# Mutations in a nanobody designed against a bacterial (2Fe-2S)-binding protein

The target was a bacterial (2Fe-2S)-binding protein: MSWEAICLVSALPVNELQEFMTSDGALVIVMHNALDEIKVYQGLCPHQRRSLADGYLGNNLLTCAAHMWQFDLQNGKGVNGTDCNLASYPTKIDGDQLMIDASAVEANSLW

The starting nanobody, numbered sequentially along its chain, was: QVQLQESGGGLVQAGGSLRLSCAASGGTSGFPLMGWFRQAPGKEREFVAASRSSDGGTYYADSVRGRFTISRDNAKNTVYLEMNSLKPEDTAVYYCAAIQVLARTGSVQIALNFWGQGTQVTVSS

Predicted structure:
Amino acid sequence: MSWEAICLVSALPVNELQEFMTSDGALVIVMHNALDEIKVYQGLCPHQRRSLADGYLGNNLLTCAAHMWQFDLQNGKGVNGTDCNLASYPTKIDGDQLMIDASAVEANSLW
Amino acid sequence: QVQLQESGGGLVQAGGSLRLSCAASGGTSGFPLMGWFRQAPGKEREFVAASRSSDGGTYYADSVRGRFTISRDNAKNTVYLEMNSLKPEDTAVYYCAAIQVLARTGSVQIALNFWGQGTQVTVSS
């Protein structure tokens, strides 16, 4: 396990998605939802090398801008014919710090 | 208030062609991404093609690349799918999909997702 801070929890607006980079250069997306849950997923679309932050968010449904692959950010699962899920990151909160453990996470990729 | 109206489906023999249309009405914002999905009986909905307005980019599922062509008329908020060399495996209900951007907040654009009612395409052998 190798925990690193990626942002302050107090800096995460509800129902918005933010992009950050891990210390090793991997892109991650952070979703703070209306149920006060924080979800962290891979930031690159599994189908094409494209940032999911360039996509479109409606409620918890994230649409990639290329092939309209859609992901339910509640659980990271592909929906509406999307054949791959987003890899999720373990998280914990230490004070106001959102921490992730990227050491055991490999982003899903079909490219 | 946005509504998507598909048309152009029907019955065609294998090797034939069809042209689907989808017109968006009821909204005033542009649609940066419009496309087509399809669903065969007993299967999950699958991506077919998409058109991005900002750069005119087009994207296709591997199963239709080279046979289907997506195009759009931004002035009419209409997307088209020209389907050539049709196969029985292309039989499905074809759904138009569109993204309407509401705002940019944070790193990502906030949007609404719209789906049409679907149009049946049947390819006989």

All structures and outcomes here were computed rather than measured, and real binding may differ.

## 1. G106->S and A111->F

In the binder's CDR3, G106 grazed target E16 and Q18, while A111 lay against target Y56 and shared a backbone hydrogen bond with L57. Under G106->S and A111->F, the predicted affinity moved downward. The mutant could not be placed reliably, perhaps because a phenyl ring did not fit where the backbones met. The starting design remained the parent sequence.

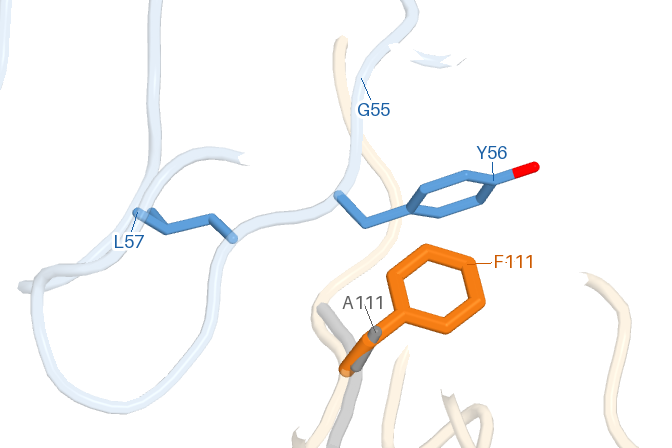
A111->F is shown with the old side chain in gray, the new one in orange, and target G55, Y56 and L57 in blue. Here and below, any dashes link polar atoms that lie close in one sampled model; the discussion ignores those that don't recur across predictions.

## 2. P32->G and Q109->P

Binder P32 in CDR1 and Q109 in CDR3 both rested on target Y56, and Q109 also paired with the target backbone at L57. Carrying P32->G and Q109->P, the binder was predicted to bind better than the parent sequence, and both mutations were kept.

Both positions largely withdrew from Y56, but P109 preserved the backbone bond. Binder S107 gained contacts with target Q18 and E19, while binder R52 lost a hydrogen bond to target A65. Proline may have stiffened CDR3 in a useful shape, although its contribution could not be separated from the glycine's.

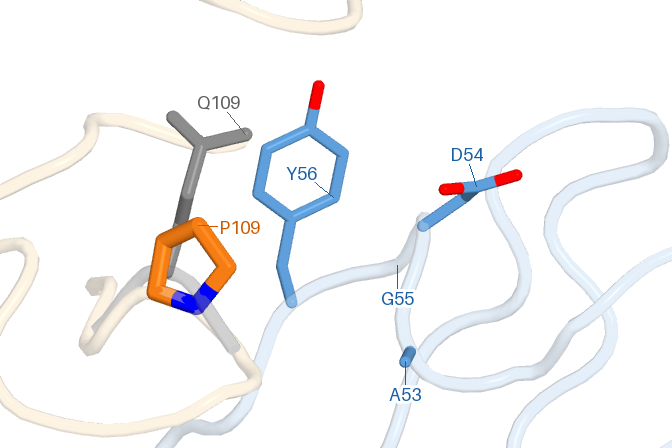
Q109->P is shown beside target A53, D54, G55 and Y56.

## 3. R52->S, I99->V and N113->L

Binder R52 in CDR2 sat near the like charge of target R50. In CDR3, I99 touched target Y56, T63 and M68, and N113 brushed target G58, L61, T63 and Q70. R52->S, I99->V and N113->L left the nanobody an equally good binder in the prediction, and the parent sequence stood.

With the arginine gone, binder D55 formed a salt bridge with target R50. However, V99 reached only Y56, and L113 made just glancing contacts. Better electrostatics may have been offset by poorer packing.

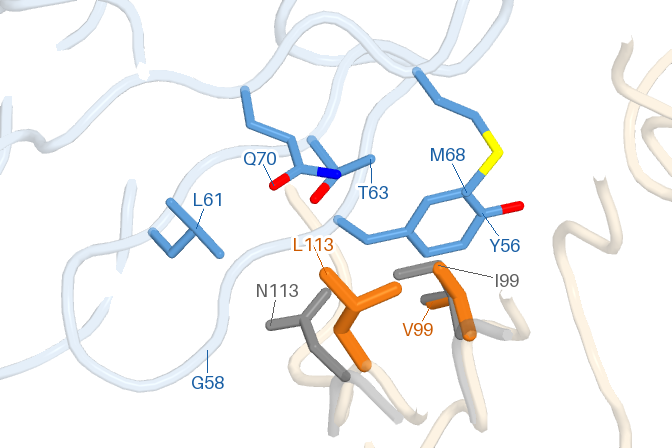
I99->V and N113->L are shown with target Y56, L61, T63, M68 and Q70.

## 4. L33->F and I110->P

Binder L33 in CDR1 nestled among target Y56, A65 and M68, and I110 in CDR3 leaned on target L57. Once L33->F and I110->P were made, the binder was expected to grip the target far more loosely than the parent sequence did. No dependable complex emerged. The ring may have crowded the leucine's site, or proline may have distorted the segment paired with L57.

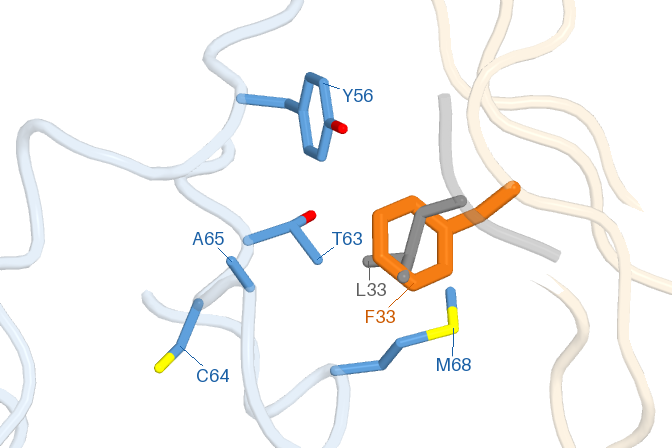
L33->F is shown among target Y56, T63, A65 and M68.

## 5. L33->F and R52->K

L33->F again replaced the leucine touching target Y56, A65 and M68, while R52->K retained a positive charge near target R50. In this binder, the pair greatly reduced predicted binding, and the binding geometry was uncertain. Because the lysine substitution was conservative and phenylalanine recurred from the previous mutant, bulk at position 33 was the likelier cause.

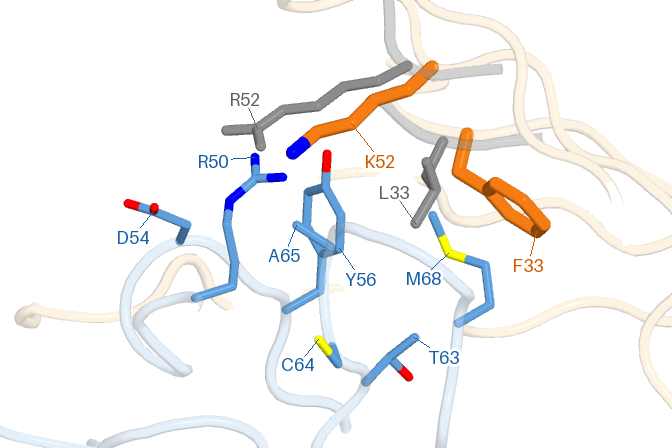
L33->F and R52->K are shown with target R50, Y56, A65 and M68.

## 6. L33->I and V108->A

Binder L33 and V108 both touched target Y56, with the CDR3 valine also contacting target L17, A53 and L57. Following L33->I and V108->A, the binder was predicted to bind much less tightly. Its contacts could not be assigned with confidence. Isoleucine branches nearer the backbone than leucine and alanine offers less surface than valine, so either could have spoiled a hydrophobic fit.

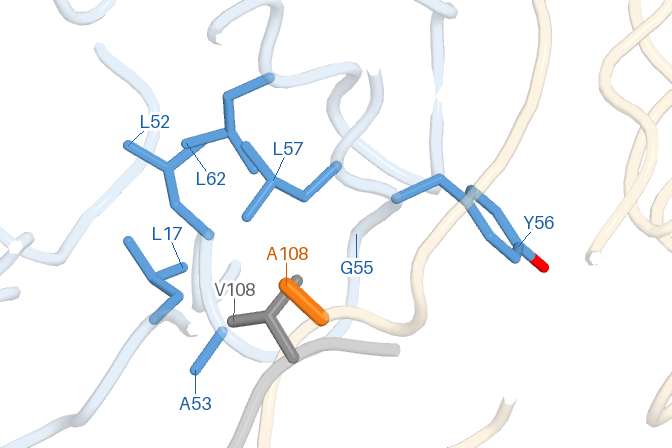
V108->A is shown facing target L17, A53, Y56 and L57.

## 7. G32->R, V101->Q and V108->I

Target Y56 was touched lightly by binder G32 and more fully by V101 and V108 in CDR3. Under G32->R, V101->Q and V108->I, the computed affinity moved downward.

All three new side chains lay against Y56, but I108 lacked the valine's contact with target L57. The contacts did not clearly explain the decline, though surrounding the tyrosine with longer side chains brought no evident benefit.

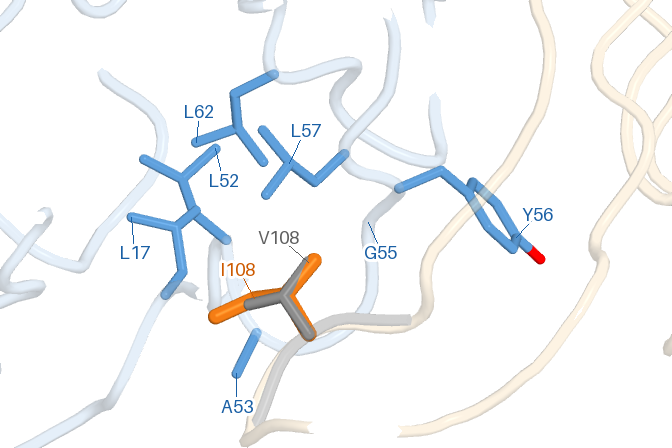
V108->I is shown near target L17, A53, Y56 and L57.

## 8. L33->I, I99->Y and N113->L

Binder L33 and I99 both pressed on target Y56 and M68, while N113 skimmed the surface around target L61 and Q70. Carrying L33->I, I99->Y and N113->L, the binder was predicted to bind far worse than the parent sequence, and its placement was unreliable. N113->L had been tolerated in mutant 3, so suspicion fell on the reshaped side chains at positions 33 and 99.

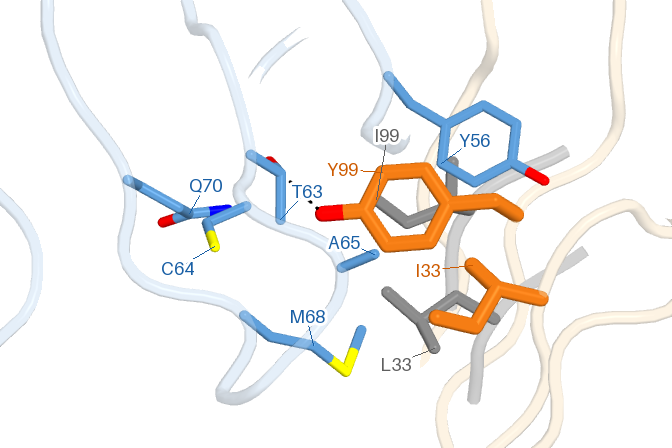
I99->Y and L33->I are shown with target Y56, T63, A65 and M68.

## 9. T105->K, S107->F and A111->T

In CDR3, T105 hydrogen-bonded to target E16, S107 to target L17, Q18 and E19, and A111 to the target backbone at L57. T105->K, S107->F and A111->T left the nanobody a much weaker binder in the prediction, with no trustworthy structure to inspect. Phenylalanine could not supply the serine's side-chain hydrogen bonds, and threonine may have crowded the backbone pairing at position 111.

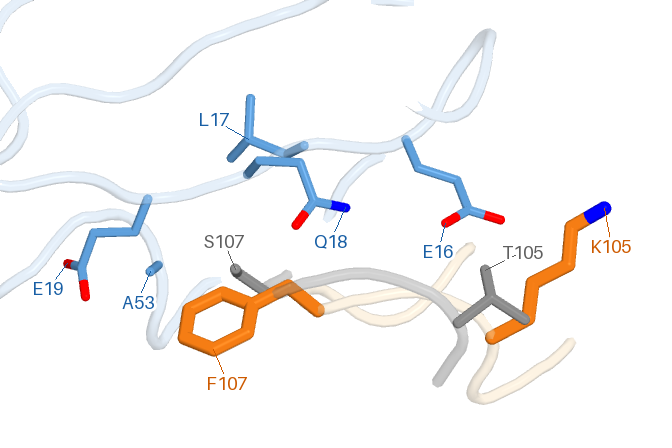
S107->F and T105->K are shown along target E16, L17, Q18 and E19.

## 10. R52->S, A111->G and N113->L

The parent sequence was still mutant 2, in which R52 faced target R50, A111 touched target Y56 and L57, and N113 only grazed the region of target L61. Once R52->S, A111->G and N113->L were made, the binder was expected to grip more tightly than the parent sequence did. All three were carried forward.

The salt bridge from binder D55 to target R50 reappeared, G111 kept the backbone bond to L57, and L113 settled against L61. Binder R45 lost its backbone bond to target G81, and binder I99 its contact with target M68. Mutant 3 had shared two of these mutations, so either glycine helped here or I99->V had masked a gain there.

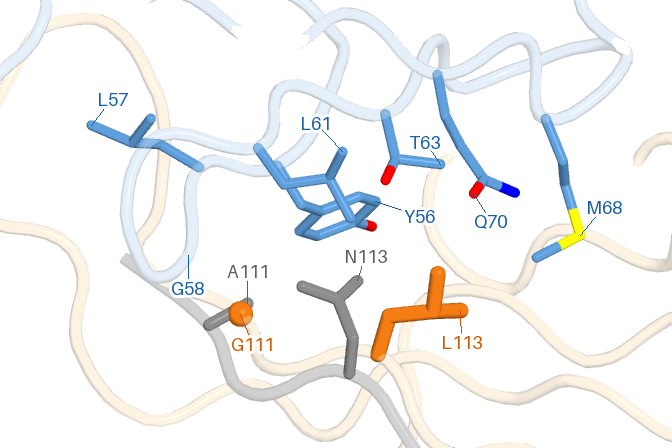
A111->G and N113->L are shown beside target Y56, L57, G58, L61 and Q70.

## 11. G30->N, G106->H and S107->G

Binder G30 in CDR1 had no lasting contact, and G106 only skimmed target E16 to Q18, whereas S107 hydrogen-bonded along target L17 to E19. In this binder, G30->N, G106->H and S107->G boosted predicted binding, and the mutant became the parent sequence.

Neither N30 nor H106 engaged the target steadily, G107 gave up the serine's bonds, and binder T105 traded its hydrogen bond to target E16 for packing. These contacts did not account for the gain. Glycine may have let the loop settle differently, since binder V108 now paired with the backbone of target L17.

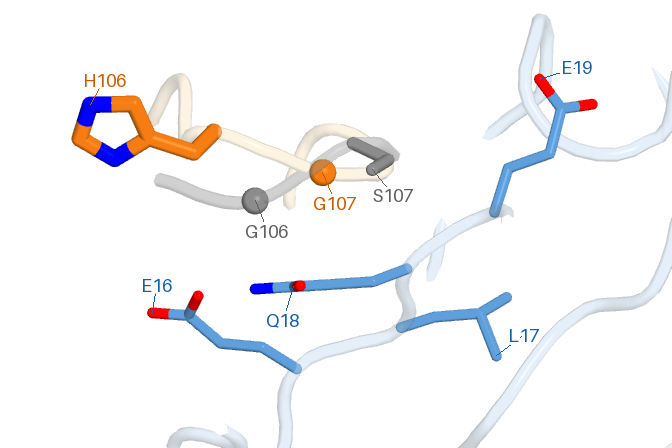
S107->G and G106->H are shown next to target E16, L17, Q18 and E19.

## 12. L33->G, V108->Q and G111->A

Binder L33 contacted target Y56, A65 and M68, V108 covered target L17, A53 and Y56, and G111 paired with the target backbone at L57 and G58. Following L33->G, V108->Q and G111->A, the binder was predicted to bind far less tightly.

G33 retained only a faint contact with M68. Q108 hydrogen-bonded to the backbone of L17 and A53 but put a polar amide on a hydrophobic patch, and A111 regained Y56 while losing the G58 bond. New hydrogen bonds apparently could not make up for these changes.

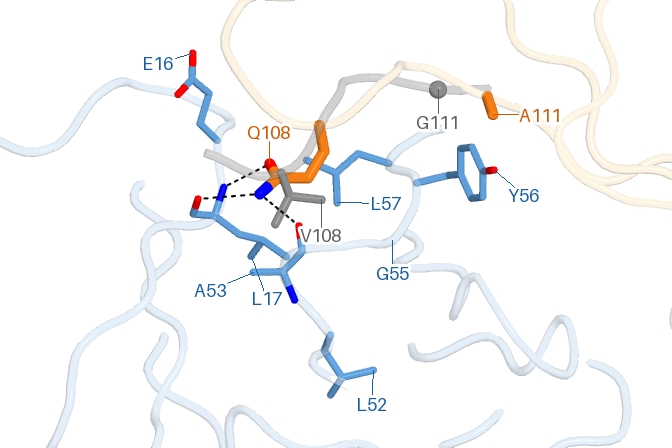
V108->Q and G111->A are shown with target L17, A53, Y56 and L57.

## 13. Y59->Q, P109->Y and L112->T

Binder Y59 in CDR2 hydrogen-bonded to target R50 and lay on A66 and H67. In CDR3, P109 touched target Y56 and L57, and L112 covered target G58. Under Y59->Q, P109->Y and L112->T, the modelled affinity moved sharply downward.

Q59 kept the packing but lost the R50 bond, and T112 merely brushed target N59. Y109 added a backbone bond to target G55, while binder V108 lost its own to target L17, suggesting an unfavorable shift of the loop.

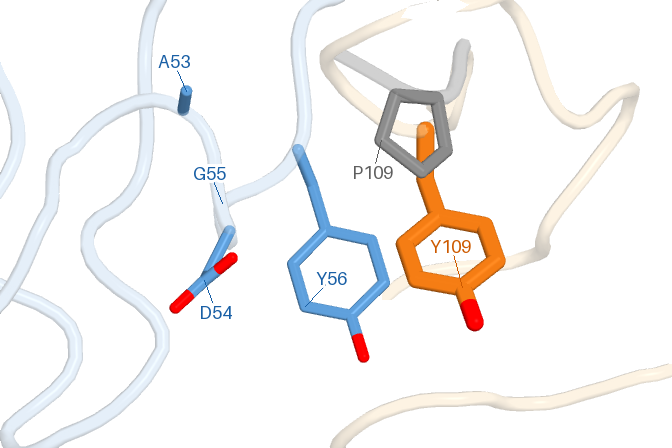
P109->Y is shown beside target A53, D54, G55 and Y56.

## 14. Y59->R and T105->R

Binder Y59 offered its hydroxyl to target R50, and binder T105 rested against target E16. Carrying Y59->R and T105->R, the binder was predicted to bind worse than the parent sequence.

R105 formed a salt bridge with E16. R59 still touched target A66 and H67, but brought a positive charge close to R50. Repulsion and the missing hydrogen bond probably outweighed the new ion pair.

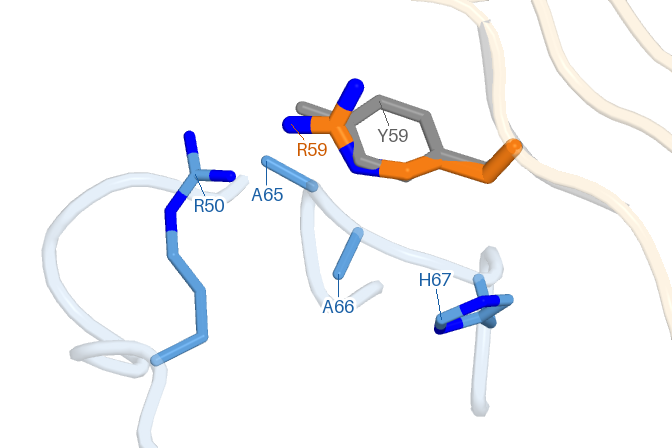
Y59->R is shown near target R50, A65, A66 and H67.

## 15. G107->L and L112->G

Binder G107 made slight contact with target L17 and Q18, and L112 lay over target G58. G107->L and L112->G left the nanobody a far weaker binder by prediction.

L107 reached target Q18, E19 and A53, but G112 had no stable partner. Binder V108 lost its backbone bond to L17, and binder L113 came away from target L61 and Q70. The disturbance thus seemed to spread to neighboring CDR3 residues.

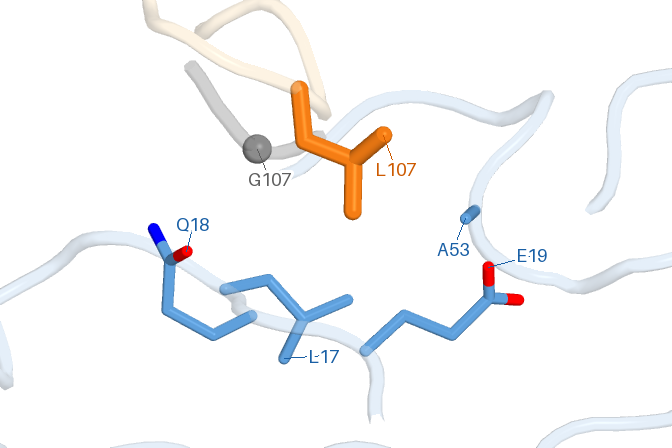
G107->L is shown with target L17, Q18, E19 and A53.

## 16. I99->T, I110->T and L113->S

In CDR3, I99 met target Y56 and T63, I110 met target L57, and L113 met target L61 and Q70. Once I99->T, I110->T and L113->S were made, the binder was expected to grip much more loosely than the parent sequence did.

T99 kept only Y56, T110 scarcely reached L57, and S113 hydrogen-bonded to T63 and Q70. Such bonds must compete with water, and they probably repaid little of the lost hydrophobic burial.

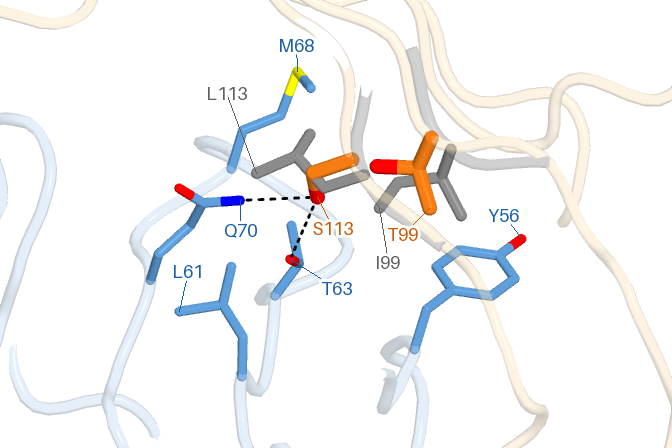
L113->S and I99->T are shown with target Y56, L61, T63 and Q70.

## 17. I99->H, G107->R and L112->S

Binder I99 sat on target Y56 and T63, G107 grazed target L17 and Q18, and L112 covered target G58. In this binder, I99->H, G107->R and L112->S strongly reduced computed binding.

R107 formed salt bridges with target E19 and D54, but H99 lost T63, S112 disengaged, and binder V108 again lost its backbone bond to L17. Charge pairing seemed a poor substitute for a closely seated loop.

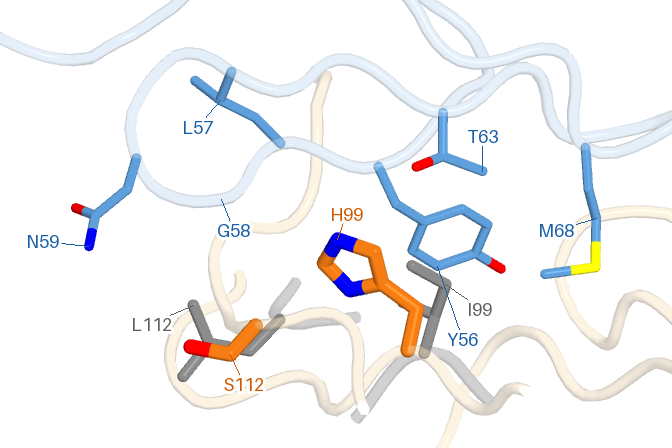
I99->H and L112->S are shown near target Y56, G58, N59 and T63.

## 18. G107->R, V108->I and I110->L

Next to the lightly engaged G107, binder V108 bonded to the backbone of target L17 and touched A53 and Y56, while binder I110 lay on target L57. Following G107->R, V108->I and I110->L, the binder was predicted to bind far less tightly.

R107 paired with target E19, binder H106 hydrogen-bonded to target E16, and L110 still touched L57. I108 kept its packing but lacked the backbone bond, which suggested that added bulk at 107 or 108 had displaced the loop.

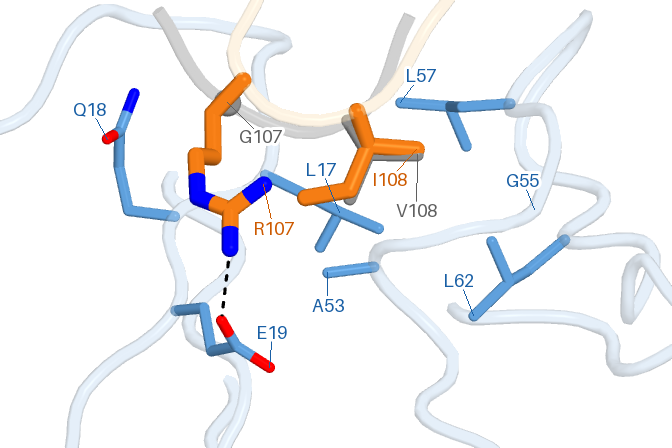
V108->I and G107->R are shown with target L17, Q18, E19 and A53.

## 19. V101->I, V108->A and I110->L

Binder V101 and V108 both contacted target Y56, and I110 contacted target L57. Under V101->I, V108->A and I110->L, the predicted affinity moved downward.

I101 and L110 kept their partners. A108 still touched target L17 and A53 but lost Y56 and the backbone bond to L17, making the smaller side chain the most plausible cause.

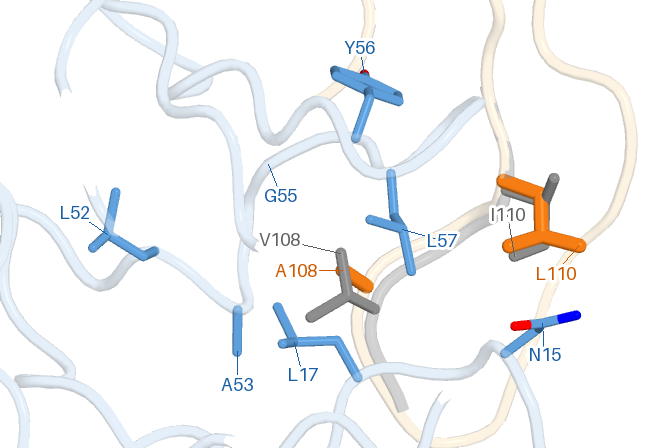
V108->A and I110->L are shown beside target L17, A53, Y56 and L57.

## What the predictions favored

The best design was mutant 11, predicted to bind far better than the starting nanobody. It carried G30->N, P32->G, R52->S, G106->H, S107->G, Q109->P, A111->G and N113->L, and its interface was modelled with confidence.

Its sequence was: QVQLQESGGGLVQAGGSLRLSCAASGGTSNFGLMGWFRQAPGKEREFVAASSSSDGGTYYADSVRGRFTISRDNAKNTVYLEMNSLKPEDTAVYYCAAIQVLARTHGVPIGLLFWGQGTQVTVSS

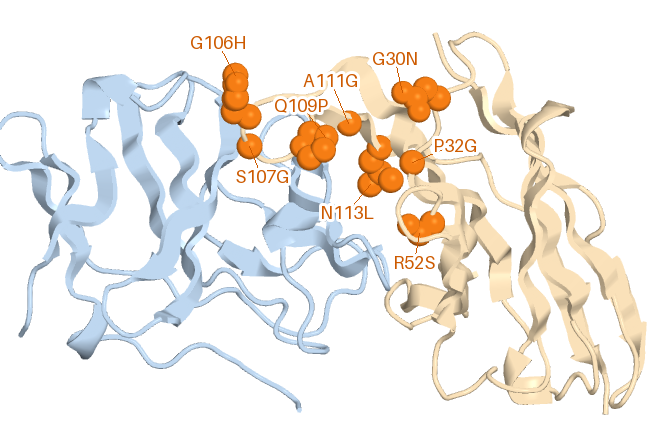
The whole complex is shown with the target in pale blue, the binder in pale orange, and side chains that differ from the start as orange spheres.

Because mutations always came in groups, the preferences at single positions remained inferences. The predictions favored a CDR3 whose backbone paired with the target's, V108 with target L17, P109 with target L57, and G111 with target L57 and G58. Glycine suited binder positions 107 and 111, proline suited 109, and every mutant that replaced V108 fared worse.

Around this pairing, the predictions favored hydrophobic side chains of closely matched size. Binder L33 fitted among target Y56, A65 and M68, and binder I99 and V101 also lay against Y56. Binder I110, L112 and L113 covered target L57, G58 and L61, respectively. Near target R50, the preferred binder offered a small neutral residue at 52, an aspartate at 55 and a tyrosine at 59.

The changes to avoid were positive charge near target R50, replacement of binder L33, bulk at binder 107 or 111, and the exchange of hydrophobic packing or backbone pairing for extra side-chain hydrogen bonds and salt bridges.